A binder for the Ysc84 actin-binding domain-containing protein from Alphaproteobacteria faced a mixed surface. The site lay mostly on strands, where greasy side chains alternated with glycines and charged groups. The chemical problem was to cover the nonpolar parts without crowding them or leaving polar atoms unpartnered.

Target sequence: MANSKRTPIDGFYTAYFSGMAGNSIGMFVFKEGVVVGADAGGGRYDGEYALTDDGKYIEAKIHFTLTMGSQSITGLSADVEPLGVDVPLRLPVEFNRTDVHRIETPLGPINAKFDKIRSA

Starting design, a 69-residue helical minibinder: MKKLEEYTDEEYDEFAEEIAEIVNSEAAKDFFRDLYAYFKINPNLSDSQIESLNLILKLSYEAFLEFSQ

All structures and binding outcomes here were computed, and none was measured. Each step made several substitutions in the binder and was compared with the reference, the best design up to that point.

## Step 1: Both interface helices

Y38I+L55Y+S68Y changed a helix 2 tyrosine that lay against target I25 and A40, a helix 3 leucine beside target A38 and R44, and a serine hydrogen-bonded to target R118. Predicted binding was greatly reduced. No reliable bound model emerged; removing one ring while adding others may have spoiled the fit.

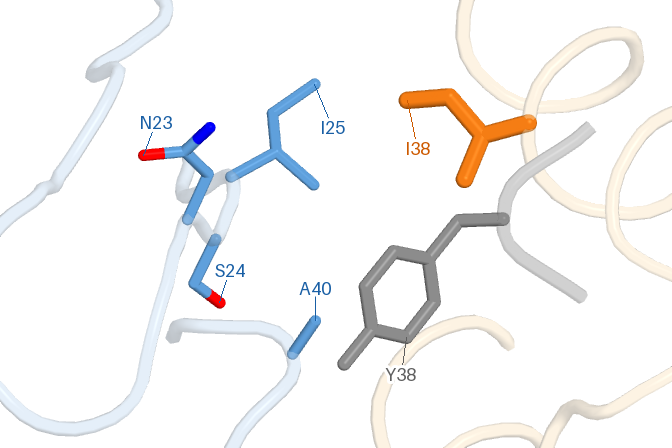
Y38I near target I25 and A40, with the old side chain gray, the new one orange and target residues blue. Each close-up shows one of several predicted models, with close polar atoms joined by dashes; only those that persist from model to model count as bonds in the text.

## Step 2: Along helix 3

In L55S+I56W+E66K, binder L55 had touched target A38 and R44, I56 had rested on target M27, A38 and D39, and E66 had formed a salt bridge with target K31. Predicted binding fell steeply, and the binder could not be placed with confidence. Tryptophan may have been too large, and the charge reversal could have turned attraction into repulsion.

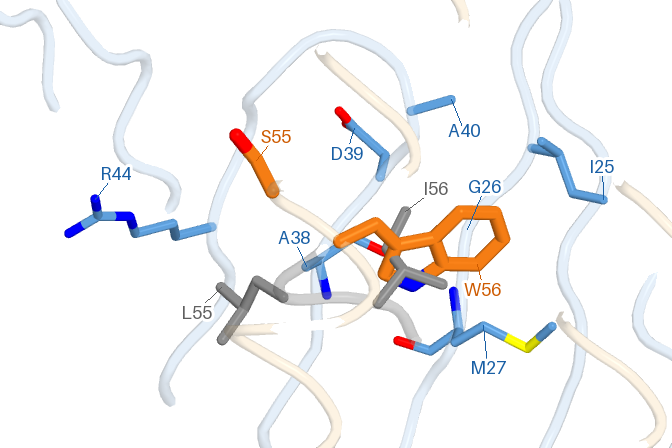
I56W+L55S with target M27, A38, D39 and R44.

## Step 3: A phenylalanine and two serines

F31H+S52E+S60M replaced a helix 2 ring spanning target F12, T14, I25, G26 and M27, a serine grazing target D39 and G42, and another against target F12. The result was a large reduction in predicted binding, with no dependable pose. Histidine plausibly suited the nonpolar patch poorly, and glutamate may have repelled target D39.

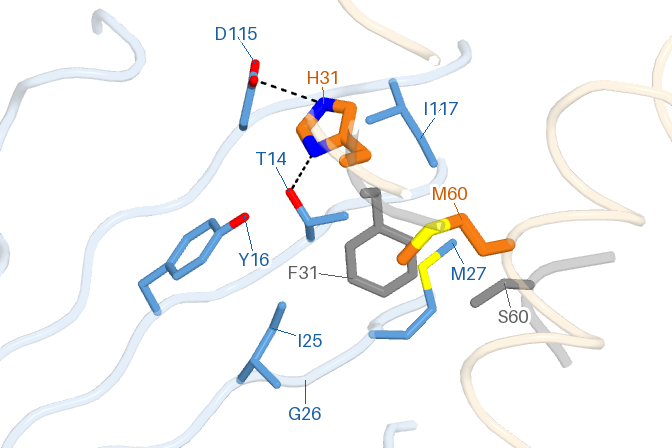
F31H+S60M with target T14, I25, G26 and M27.

## Step 4: Along helix 2

A28L+F31L+Y38V enlarged an alanine at the edge of target I117 and removed the rings covering the patch around target I25. Predicted binding was sharply reduced. The complex was too uncertain to read, but shorter aliphatic side chains probably covered the strands less fully than flat rings had.

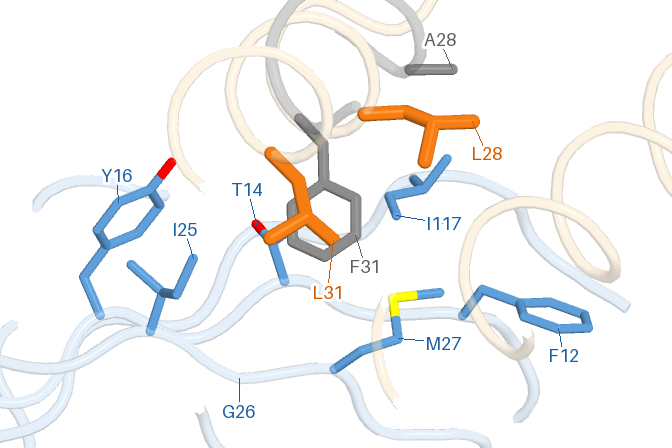
F31L+A28L with target F12, I25, M27 and I117.

## Step 5: Two leucines and a serine

L35M+L55I+S68R altered the binder's contacts with target I25, with target A38 and R44, and with target R118, respectively. Predicted binding was reduced. Binder M35 only brushed target I25, I55 kept target R44 but lost A38, and R68 made no hydrogen bond to target R118. Looser packing and neighboring positive charges were both possible causes.

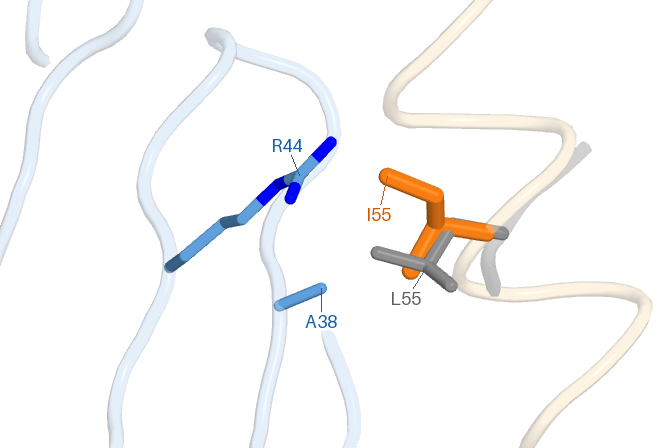
L55I with target A38 and R44.

## Step 6: Polar groups on helix 3

L55Q+F64K+S68E replaced the leucine beside target A38 and R44, a ring nestled against target F12, I117 and R118, and the serine bonded to that arginine. Predicted binding dropped heavily, leaving no trustworthy pose. Lysine likely matched this greasy, positively charged corner badly, even with a glutamate added nearby.

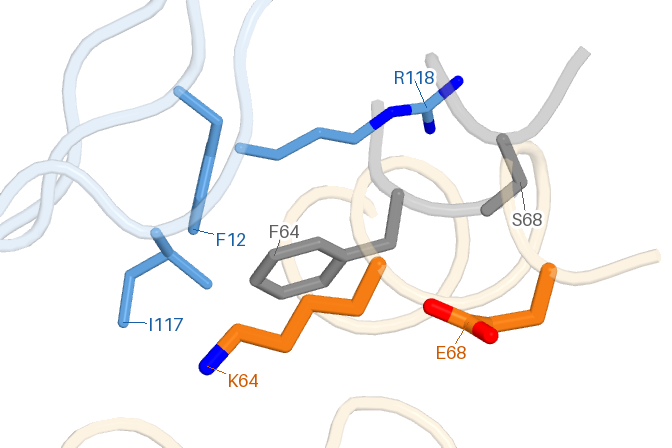
F64K+S68E with target F12, I117 and R118.

## Step 7: Around the target's methionine

In F31M+S46N+L59A, binder F31 and L59 had both lain against target M27, while loop residue S46 had skimmed target G69. A severe reduction in predicted binding followed. Without a credible pose the cause stayed open, although exchanging a ring for a flexible chain and trimming the leucine could have uncovered the methionine.

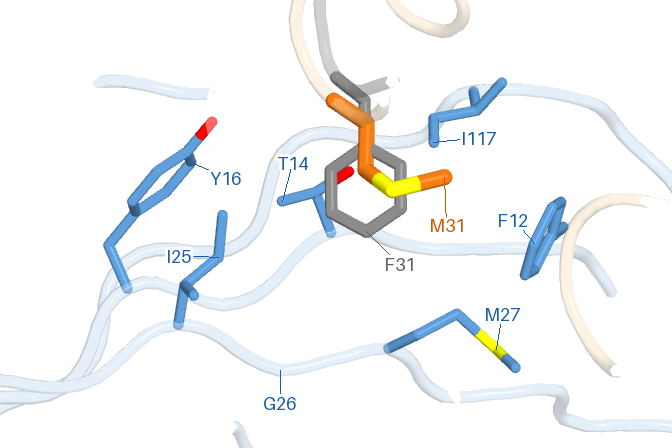
F31M with target F12, T14, I25, G26 and M27.

## Step 8: Two acids and a serine

D34Y+E51D+S60M changed an aspartate hydrogen-bonded to target Y16, a glutamate with no lasting contact, and the serine against target F12. Predicted binding was reduced. The binder shifted: Y34 moved to target I25, M60 met target M27, and D51 grazed target R44. Binder A63 and E66 gained bonds to target R118, but V23, A27 and F31 lost packing. The larger side chains may have pushed the helices out of register.

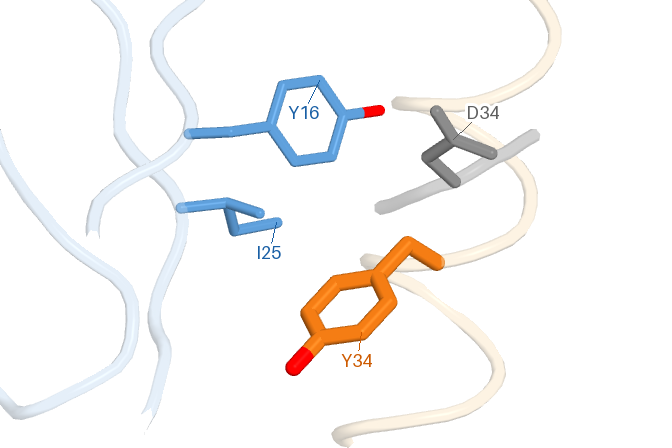
D34Y with target Y16 and I25.

## Step 9: Small changes on helix 3

S48A+L53I+A63T replaced a serine hydrogen-bonded to target T67 and S70, a leucine on target A40, and an alanine on target F12. Predicted binding was improved, and this design became the reference.

Binder T63 reached target V29 as well as F12, I53 stayed on target A40, and A48 only brushed target T67 and M68. Elsewhere, binder S52 gained a hydrogen bond to the backbone of target D39, and F67 reached target S119. A closer seating of helix 3 may have outweighed the lost hydrogen bonds, though no single substitution could be credited.

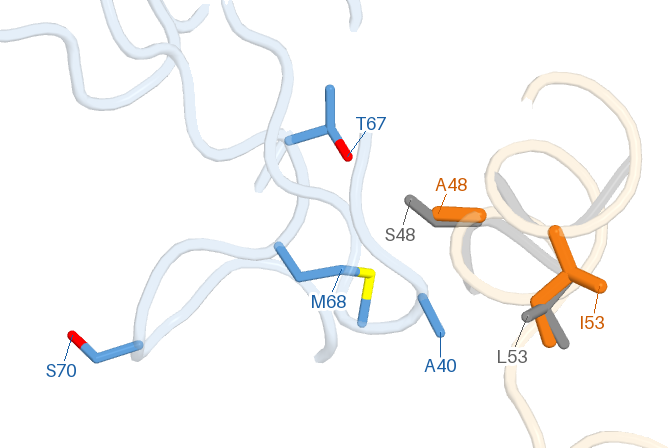
S48A+L53I with target A40, T67, M68 and S70.

## Step 10: Three nonpolar positions

F31L+I53R+F64Y changed the ring over target I25 and M27, the isoleucine on target A40, and the ring beside target F12, I117 and R118. Predicted binding was far below that of the reference, and no pose was convincing. As in step 4, leucine may have underfilled position 31, while the new charge and hydroxyl could have lacked partners.

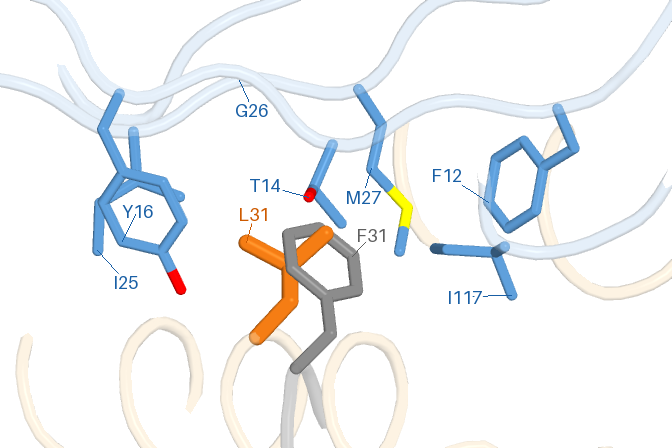
F31L with target F12, T14, I25, G26 and M27.

## Step 11: Two added rings

In A28Y+S52F+L59I, binder A28 had been at the margin of target I117, S52 had bonded to the backbone of target D39, and L59 now only skimmed target M27. Predicted binding was strongly reduced. The binder's placement became uncertain; phenylalanine could not donate the serine's hydrogen bond, and either ring may have lacked room.

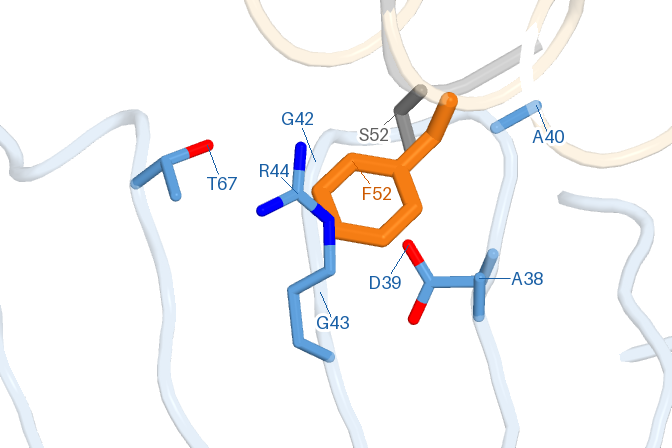
S52F, laid onto the reference pose, with target A38, D39, A40 and G42.

## Step 12: Both helices and the loop

L35Q+S46F+F67R replaced the leucine on target I25, a loop serine without a stable partner, and a ring surrounded by target G11, F12, V29, R118, S119 and A120. Predicted binding suffered a large reduction, with no reliable complex. Arginine was probably a poor replacement for a ring so near target K31 and R118, and glutamine offered target I25 less nonpolar surface.

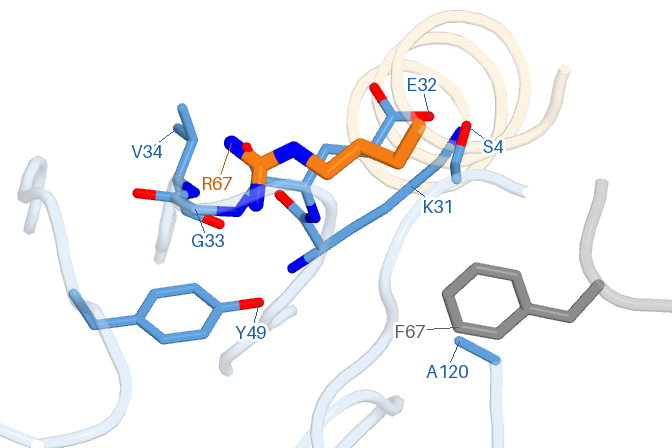
F67R, laid onto the reference pose, with target K31, V34 and A120.

## Step 13: Longer chains on helix 3

A48L+L59M+T63M lengthened residues that had lightly touched target T67 and M68, grazed target M27, and rested on target F12 and V29, respectively. Predicted binding was greatly reduced. Binder L48 and M63 kept the same partners, M59 pressed on target M27, and F64 gained a backbone hydrogen bond to target R118. However, binder F31 lost target F12 and M27, and A27 lost target I117. Extra bulk on helix 3 may have displaced helix 2.

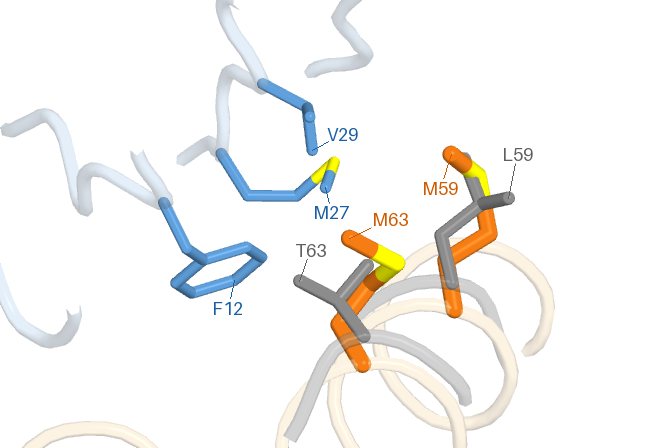
T63M+L59M with target F12, M27 and V29.

## Step 14: Two loops and helix 3

L4I+N24G+F64L changed two loop residues with no persistent contacts and the ring against target F12, I117 and R118. Predicted binding was improved, making this the new reference, with the step 9 substitutions retained.

Binder L64 kept the ring's partners, G24 brushed target R118, and I4 stayed clear of the target. Binder I56 gained target A40, while A27 loosened from target I117, F31 lost target F12, and S68 lost its hydrogen bond. These contacts did not explain the gain well; a smaller side chain or a more accommodating loop may have eased the fit.

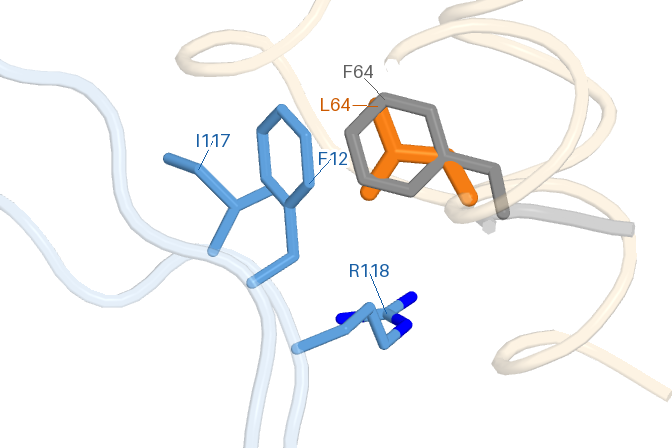
F64L with target F12, I117 and R118.

## Step 15: The inner face of helix 3

In S52M+I56L+L64H, binder S52 had bonded to the backbone of target D39, I56 had covered target M27, A38, D39 and A40, and L64 had faced target F12, I117 and R118. Predicted binding declined drastically, and no pose could be trusted. Losing the hydroxyl, moving the isoleucine's branch point or adding a polar ring could each have contributed.

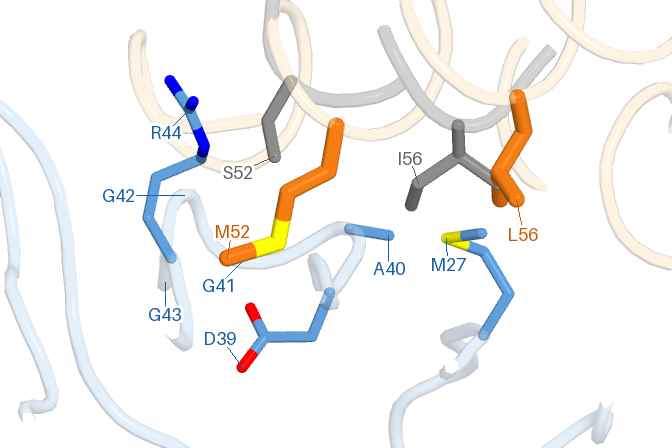
I56L+S52M, laid onto the reference pose, with target M27, D39, A40 and G42.

## Step 16: Redistributing bulk

S52G+L55F+T63A removed the serine bonded to target D39, enlarged the leucine on target R44, and reversed the earlier substitution beside target F12 and V29. Predicted binding was reduced. Binder F55 added target A38, but G52 merely grazed target R44, A63 lost target V29, and F67 lost target S119. Giving up features gained in step 9 likely cost more than the ring returned.

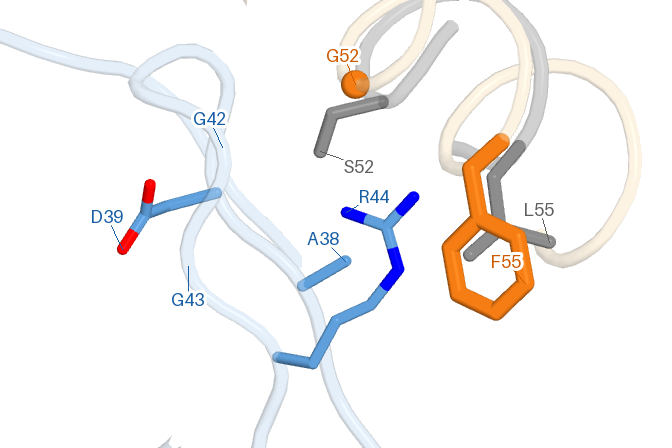
S52G+L55F with target A38, D39, G42 and R44.

## Step 17: An alanine, a threonine and a leucine

A27G+T63K+L65I changed an alanine skimming target D115 and I117, the threonine on target F12 and V29, and a leucine with no regular contact. Predicted binding was essentially unchanged, so the reference stayed. Binder G27 still brushed target I117, I65 remained unengaged, and K63 kept target V29 but lost F12. Binder S68 regained its bond to target R118, perhaps offsetting that loss and the separation of binder F67 from target S119.

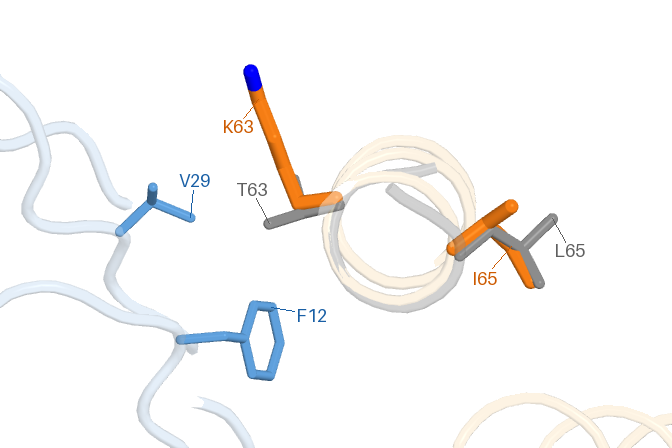
T63K+L65I with target F12 and V29.

## What the target wanted

The best design came from step 14 and carried L4I+N24G+S48A+L53I+A63T+F64L. Its predicted binding was greatly improved over the start, and its modelled interface was confident.

Final design: MKKIEEYTDEEYDEFAEEIAEIVGSEAAKDFFRDLYAYFKINPNLSDAQIESINLILKLSYETLLEFSQ

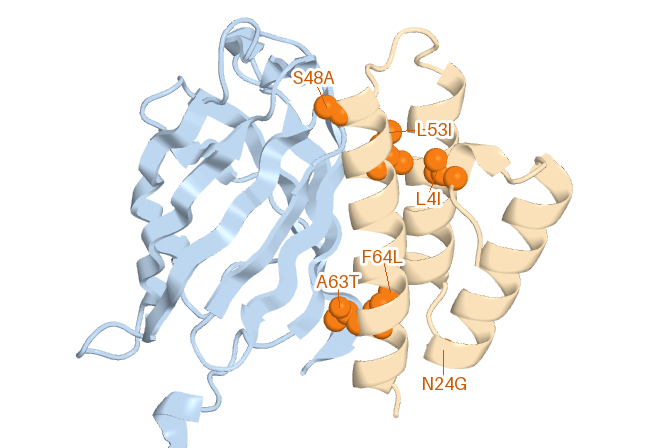
The final complex, with the target pale blue, the binder pale orange and side chains differing from the start as orange spheres.

The predictions favored a nonpolar core of closely fitted side chains, though grouped substitutions made each preference tentative. On helix 2, binder F31 covered target T14, I25, G26 and M27, with L35 and Y38 also against target I25. On helix 3, the favored arrangement put isoleucines at 53 and 56 near target A40, leucines at 55, 59 and 64 on target R44, M27 and I117, respectively, and phenylalanine at 67 beside target F12 and V29. Threonine suited binder position 63, although a design with lysine there fared similarly.

The favored polar links joined binder S52 to the backbone of target D39, binder D34 to target Y16, binder E66 to target K31, and the backbone of binder V23 to target R118. The hydrogen bonds from binder positions 48 and 68 appeared dispensable. The predictions argued against replacing the rings at binder positions 31, 38 and 67, adding bulk at 52, 56 or 60, and placing charged or polar groups at 53 or 64.